# Nanobody variants against a RecA-dependent nuclease

The target was a recombination enhancement RecA-dependent nuclease from an unclassified Caudoviricetes phage, possibly a single domain of the protein. Its binding site comprised two stretches of helix and loop, distant in sequence but adjacent in the fold.

Target sequence: MNSKEKAHIEKVVSLGCVVCSELGIQDSPAEAHHIGNGTMGKKASNFEVIPLCPSHHRLGGYGVAVHAGRKAFESAYGTERGLLEIVLEKVNE

Starting nanobody sequence: QLQLVESGGGLVQAGGSMRLSCAASRNFFLWIVGWHRQAPGKQRELVAKIFRNETDAADSVKGRFTISRDNTKNTVYLQMNSLKVEDTAVYYCAARTISSTDPYWGQGTQVTVSS

A model of the two together, with the target as the first chain:
Amino acid sequence: MNSKEKAHIEKVVSLGCVVCSELGIQDSPAEAHHIGNGTMGKKASNFEVIPLCPSHHRLGGYGVAVHAGRKAFESAYGTERGLLEIVLEKVNE
Amino acid sequence: QLQLVESGGGLVQAGGSMRLSCAASRNFFLWIVGWHRQAPGKQRELVAKIFRNETDAADSVKGRFTISRDNTKNTVYLQMNSLKVEDTAVYYCAARTISSTDPYWGQGTQVTVSS
């Protein structure tokens, strides 16, 4: 991972959990989650990362954590691509 | 930094139908989005709201107005049926997060119902 990618991921994580933020919950420490995609999913891009708290990333149950079921997560909180759009707009402010 | 643009207003005869659109400059799926209206000389009032897939409408418009969402277009709609002269107003789109009481507002679209 090069220095630009590392700086990008650090900036993304510093935003806090995007799901929590969009629900109006502040100061929710985040982990990096590389989004999955069909054609591009062969090698995950270090620029296609969303910040998720441990609950929304891996520790929450089905319908809460993306790792517990991506479709259920997306039904509840929006698509990974939609959330990425929000994150990238904030990074570019 | 959410911009909202309303469209679809205009002149319609009583008993008619009209659909308003509220297009957002970004994804707002997790936001509370509402339609409000303000008739001349009256205070702005909530007409309908949507949060994720849950909707509600004011008693004065229940059964006649339906709010809906198309997340692929970042757009919320207000379908207005059986329009009455008293529905004449400027209609505003508003959006806020759950924790905020200070919404972003569009510029509004005029709806005029003639008898």

Numbering is sequential along each chain and follows no antibody scheme. The 115-residue binder initially reached target Glu22 to Gly24, Ala76 to Gly78 and Ile86 through its three binding loops (CDR1 to CDR3). All structures and effects on binding were computed predictions, not measurements. Each mutant was made from the best design so far, the current lead, and compared with it.

## Phe29Tyr, Leu30Phe and Ile98Val

In CDR1, Phe29 lay against target Tyr77 and Gly78, and Leu30 against target Glu22, Leu23 and Tyr77. Ile98 in CDR3 grazed target Leu23. In this mutant, predicted binding was weaker than in the starting design. It could not be placed reliably on the target, and no one edit could be blamed.

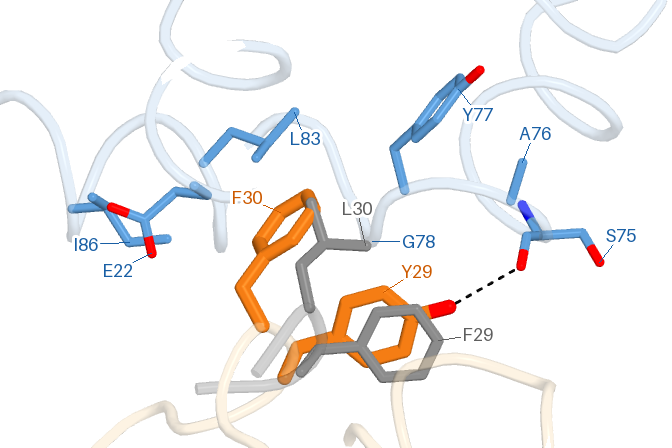
Leu30Phe and Phe29Tyr near target Glu22, Tyr77 and Gly78, with old side chains in gray, new ones in orange and target residues in blue. Throughout, dashed lines are the polar contacts of just the one model drawn; the text goes by what most predictions agree on, which may be fewer bonds.

## Arg26Trp, Asn27Leu and Ser99Ala

In CDR1, Arg26 formed a salt bridge with target Glu22, and Asn27 rested on target Ile86. Ser99 in CDR3 hydrogen-bonded to the backbone of target Gly24. Together, the edits seemed to hurt modelled binding. No dependable pose emerged, and the removal of polar partners for the target may have contributed.

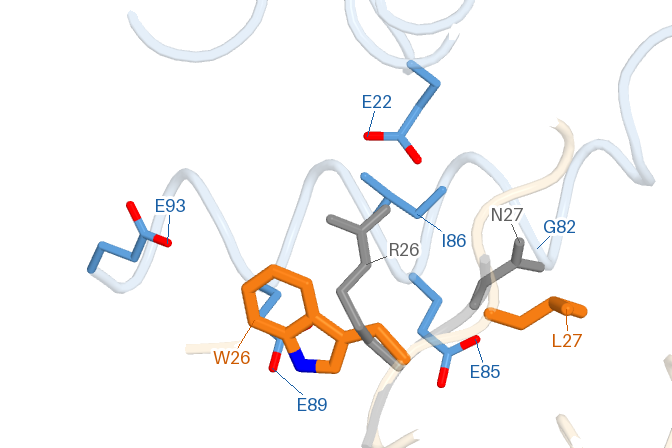
Arg26Trp and Asn27Leu laid onto the earlier design's pose, near target Glu22, Glu85 and Ile86.

## Arg52Phe

Arg52 in CDR2 hydrogen-bonded to the backbone of target Ala76, near the end of a helix. Arg52Phe appeared detrimental to predicted binding, and the binder's position became uncertain. A phenyl ring cannot donate a hydrogen bond, which may explain the loss.

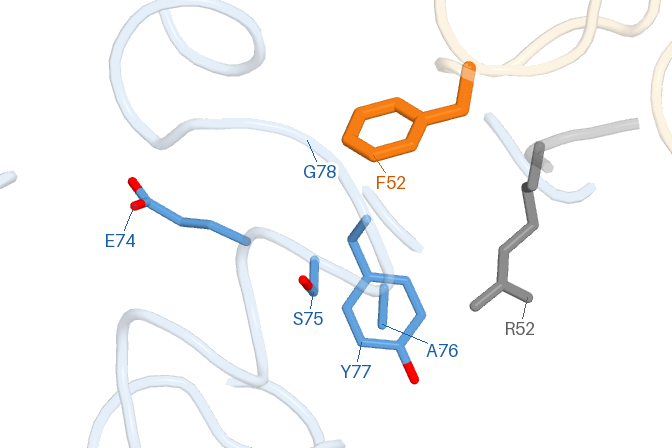
Arg52Phe beside target Ser75, Ala76 and Tyr77.

## Leu30Asn, Arg52Val and Ser99Met

Binder Leu30 covered target Glu22, Leu23 and Tyr77, while Arg52 and Ser99 bonded to the target backbone at Ala76 and Gly24, respectively. With these edits, the binder was expected to grip more loosely than the current lead. Its contacts could not be assigned. Putting an amide on a largely nonpolar patch and removing two hydrogen-bonding side chains were all plausible costs.

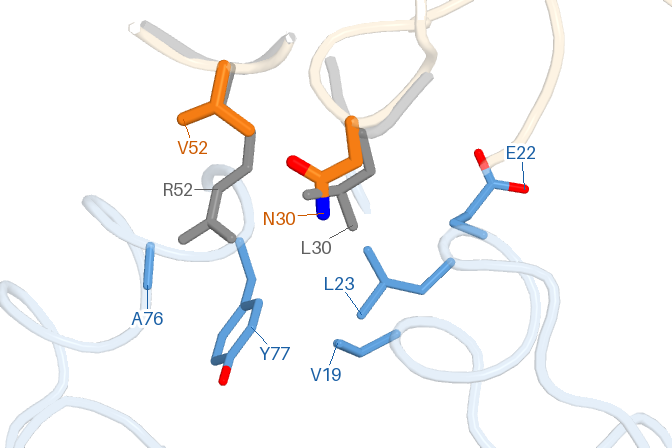
Leu30Asn and Arg52Val superimposed on the earlier design's pose, near target Leu23, Ala76 and Tyr77.

## Arg52Ile

This edit put a branched aliphatic side chain where Arg52 had reached the backbone of target Ala76. On this prediction, it would weaken binding. No reliable pose was found. Like phenylalanine, isoleucine lacks the charge and hydrogen-bond donors that probably suited this spot.

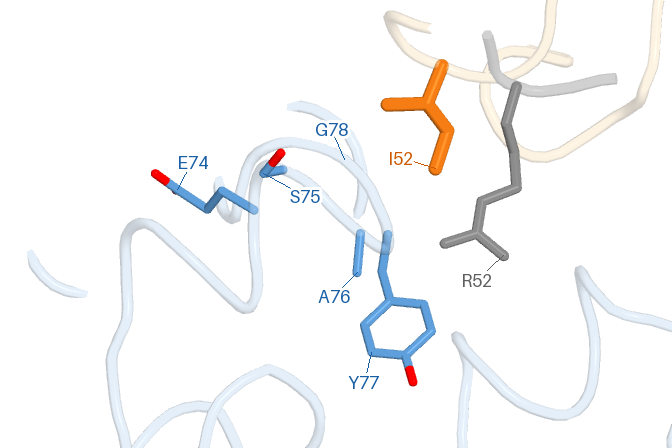
Arg52Ile alongside target residues Glu74 to Gly78.

## Phe51Thr, Thr97Pro and Ile98Leu

Phe51 in CDR2 and Ile98 in CDR3 brushed target Leu23, and Thr97 made slight contact with target Glu22 and Gly24. Computed affinity after the edits was lower, with no settled pose. Such light contacts did not explain the result, although proline could have altered the shape of CDR3.

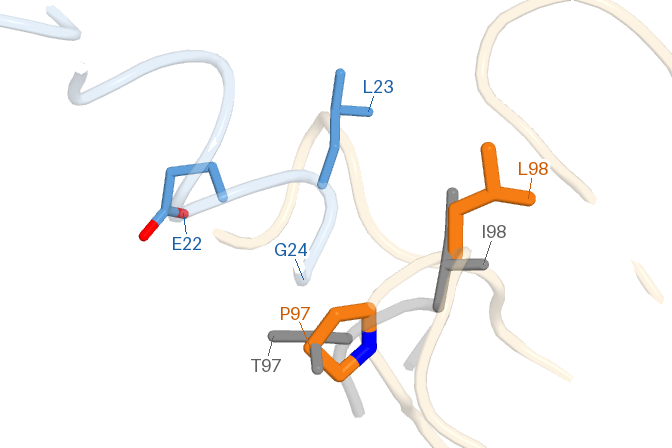
Thr97Pro and Ile98Leu near target Glu22, Leu23 and Gly24.

## Asn27Arg

Binder Asn27 touched target Ile86, on a helix that also carries Glu85. In the Asn27Arg mutant, the modelled interaction was weaker than in the current lead. The binder's placement was uncertain, so the cause remained unclear, but a positive charge near this acidic helix was apparently not enough.

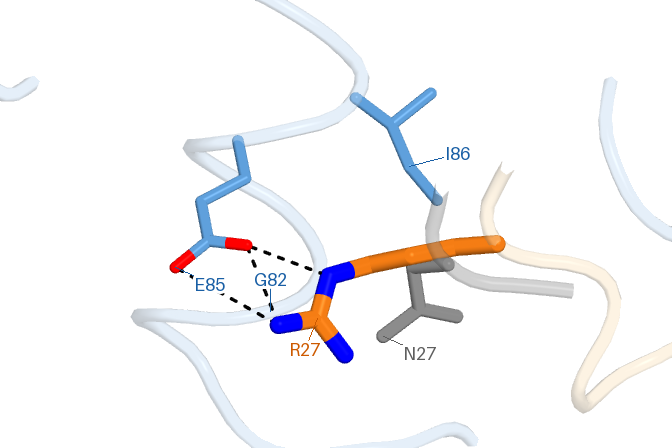
Asn27Arg beside target Gly82, Glu85 and Ile86.

## Ser99Leu

Binder Ser99 sat against target Gly24 and bonded to its backbone. Ser99Leu seemed not to matter for predicted binding and was not retained. Leucine lost the hydrogen bond but touched both Gly24 and Ile25 of the target, suggesting a roughly even exchange of polar for nonpolar contact.

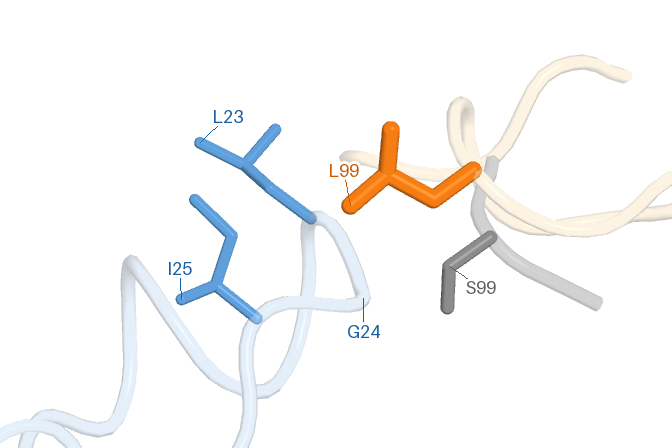
Ser99Leu beside target Leu23, Gly24 and Ile25.

## Arg52Tyr

Here a phenol replaced the Arg52 side chain that bonded to target Ala76. The edit appeared unfavorable for computed binding and left no trustworthy pose. Tyrosine can donate a hydrogen bond, so arginine's charge, flexibility or geometry may also have mattered.

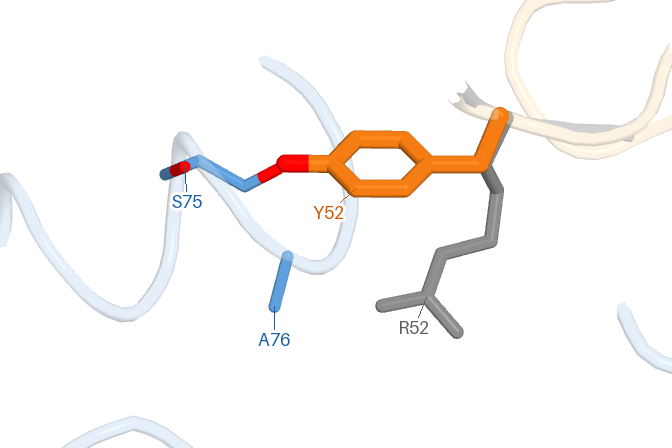
Arg52Tyr laid onto the earlier design's pose, beside target Ser75 and Ala76.

## Arg52Leu, Thr97Tyr and Ile98Val

Binder Arg52 held the backbone of target Ala76, while Thr97 and Ile98 skimmed target residues Glu22 to Gly24. Once edited, the binder was predicted to hold the target less tightly than the current lead. It could not be positioned with confidence. The outcome matched the other Arg52 replacements, though the CDR3 edits could also have contributed.

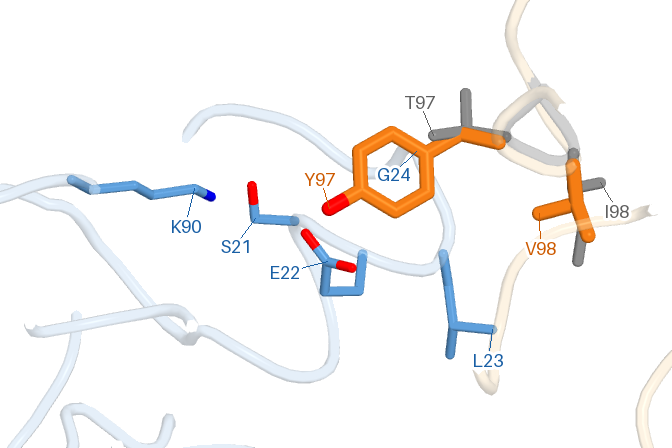
Thr97Tyr and Ile98Val superimposed on the earlier design's pose, near target residues Ser21 to Gly24.

## Asn27Ile, Arg52Phe and Ser99Asn

Binder Asn27, Arg52 and Ser99 contacted target Ile86, Ala76 and Gly24, respectively. The prediction was that these edits would weaken binding, and it yielded no clear pose. Arg52Phe had been unfavorable alone, so little could be inferred about the other two.

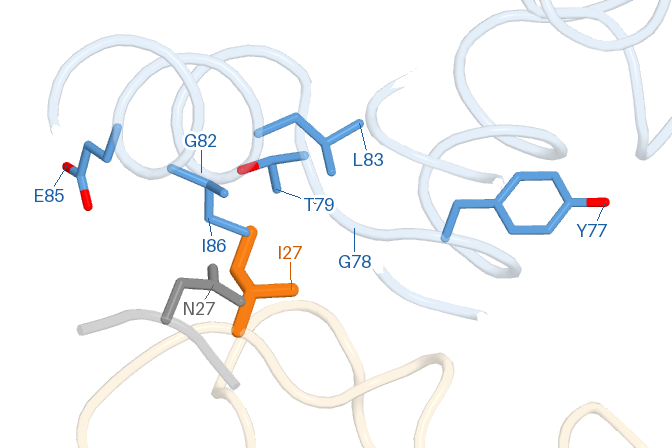
Asn27Ile near target Gly78, Gly82 and Ile86.

## Asn27Tyr

In the starting design, still the current lead, Asn27 touched only target Ile86. Predicted affinity following Asn27Tyr was far higher, and the mutant became the current lead.

Tyr27 lay across target Gly78, Gly82 and Ile86 and hydrogen-bonded to the backbone of target Thr79, while its own backbone bonded to target Glu85. Glycines leave the main chain exposed, which probably gave the flat ring a surface to rest on with a polar partner within reach of its hydroxyl.

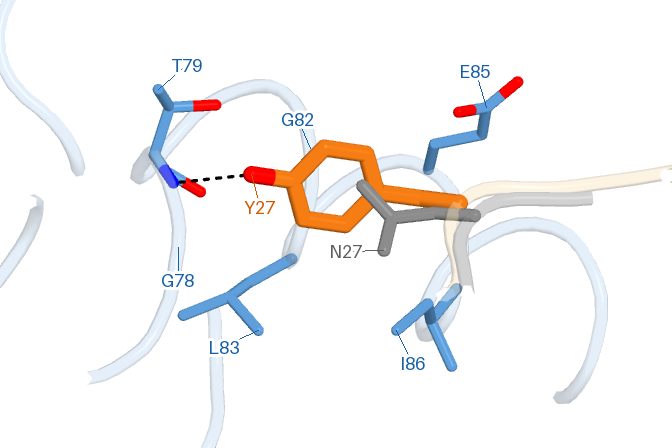
Asn27Tyr with target Gly78, Thr79, Gly82, Glu85 and Ile86.

## Tyr27Asn, Phe29Tyr and Ile98Leu

Binder Tyr27 spanned the target surface from Gly78 to Ile86, Phe29 met target Tyr77 and Gly78, and Ile98 now rested on target Leu23. In this mutant, predicted binding was far weaker than in the current lead.

Asn27 kept only its contact with target Ile86, Tyr29 retained the same partners, and Leu98 scarcely reached target Leu23. Binder Leu30, Phe51 and Thr97 gained contacts with target Val19, Leu23 and Gly24, respectively. Given the effect of Asn27Tyr alone, its reversal was the likeliest main cause.

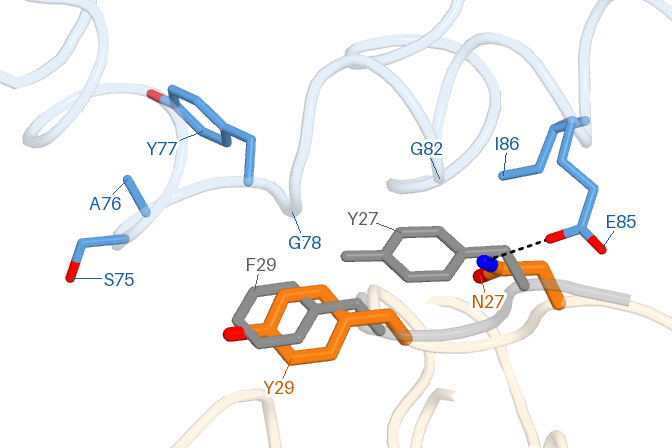
Tyr27Asn and Phe29Tyr near target Tyr77, Gly78, Gly82 and Ile86.

## Phe29Ile

The ring of binder Phe29 lay against target Tyr77 and Gly78. Phe29Ile seemed to hurt modelled binding severely. Ile29 reached only target Gly78, and binder Tyr27 lost its backbone bond to target Glu85. The aromatic ring probably both engaged the target tyrosine and helped seat the rest of CDR1.

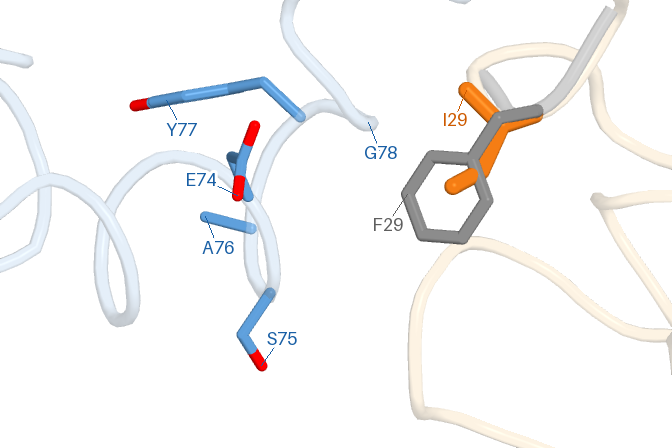
Phe29Ile beside target Ala76, Tyr77 and Gly78.

## Leu30Phe

Binder Leu30 sat among target Glu22, Leu23 and Tyr77. Made alone, Leu30Phe appeared beneficial to predicted binding, and it joined Tyr27 in the current lead.

Phe30 kept those partners and extended to target Leu83 and Ile86, while binder Arg52 gained contact with target Leu23 and Tyr77. Binder Arg26 lost its salt bridge to target Glu22 and its contact with Ile86, and binder Tyr27 left target Gly78. Fuller coverage of the hydrophobic patch between the helices apparently outweighed these losses.

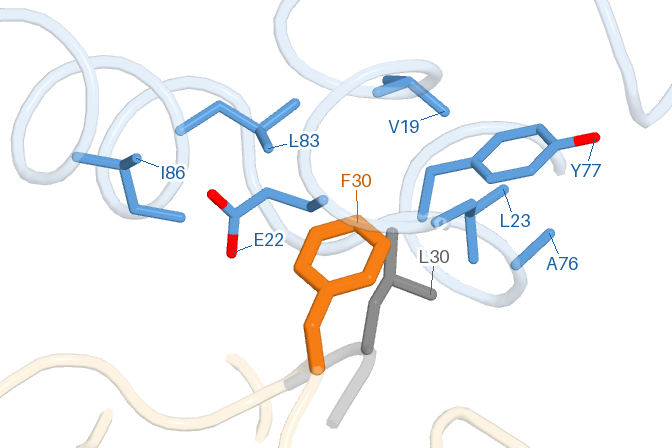
Leu30Phe among target Glu22, Leu23, Tyr77, Leu83 and Ile86.

## Phe30Asp

Binder Phe30 contacted target Glu22, Leu23, Tyr77, Leu83 and Ile86. With Phe30Asp, the binder was expected to grip far more loosely than the current lead. No credible pose remained. Aspartate probably fared poorly because it would bury a charge among nonpolar side chains, next to the like charge of target Glu22.

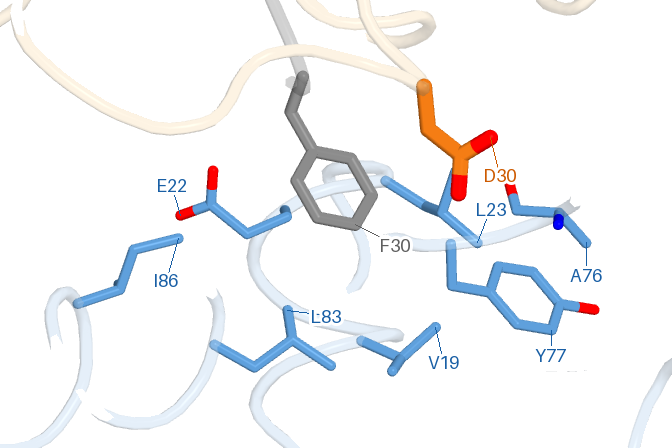
Phe30Asp among target Glu22, Leu23, Tyr77 and Leu83.

## Phe30Leu, Thr97Lys and Ser99Leu

In the current lead, Phe30 covered the patch around target Leu23 and Tyr77, whereas Thr97 and Ser99 had no consistent target contact. On this prediction, the edits would strengthen binding, and the mutant became the current lead.

The pose shifted. Lys97 hydrogen-bonded to the backbone of target Ser21 and lay along Glu22 and Gly24. Leu99 covered target Leu23, Gly24 and Ile25 and formed a main-chain hydrogen bond with the backbone of Leu23. Leu30 no longer reached target Leu83 or Ile86, but binder Arg26 and Tyr27 recovered the contacts lost with Phe30. Binder Arg52 withdrew from target Leu23 and Tyr77, and binder Phe29 from target Ala76.

Closer engagement of CDR3 was a plausible reason for the gain, but no single edit could be credited. Thr97Lys was never tested alone, and in earlier backgrounds Leu99 had been neutral and Leu30 less favorable than Phe30.

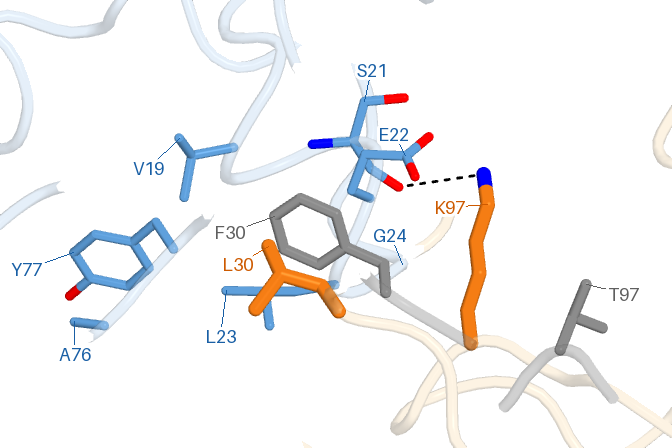
Phe30Leu and Thr97Lys near target Ser21, Glu22, Leu23, Gly24 and Tyr77.

## The resulting design

This last mutant was the best overall, with predicted binding far better than that of the start. It carried Asn27Tyr, Thr97Lys and Ser99Leu, and its interface was modelled with confidence.

Final nanobody sequence: QLQLVESGGGLVQAGGSMRLSCAASRYFFLWIVGWHRQAPGKQRELVAKIFRNETDAADSVKGRFTISRDNTKNTVYLQMNSLKVEDTAVYYCAARKILSTDPYWGQGTQVTVSS

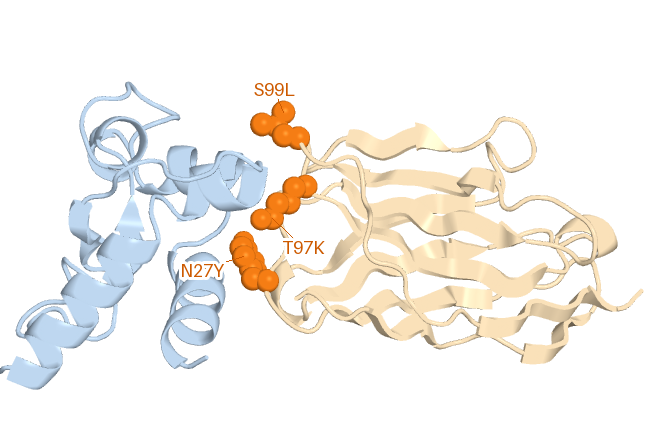
The whole final complex, with the target in pale blue, the binder in pale orange and the side chains that differ from the start as orange spheres.

## What the predictions favored

The predictions favored an interface anchored by aromatic residues in CDR1. Binder Tyr27 supplied a flat ring and a hydroxyl for the target surface around Gly78, Thr79 and Gly82, and binder Phe29 supplied a ring for target Tyr77. Position 30 called for a hydrophobic side chain: phenylalanine was better as a single edit, while leucine served in combination with Lys97 and Leu99. That CDR3 pair offered a long hydrogen-bond donor and a nonpolar side chain to target residues Ser21 to Ile25, with binder Ile98 resting on Leu23.

Polar contacts surrounded this core. Binder Arg52 bonded to the backbone of target Ala76, and every mutant that replaced it was predicted to bind less well. Binder Arg26 and Trp31 engaged target Glu22, and framework Asn74 engaged target Glu85, although their individual contributions were untested. The predictions argued against asparagine or arginine at binder position 27, isoleucine at 29, aspartate at 30, and aromatic or aliphatic replacements at 52.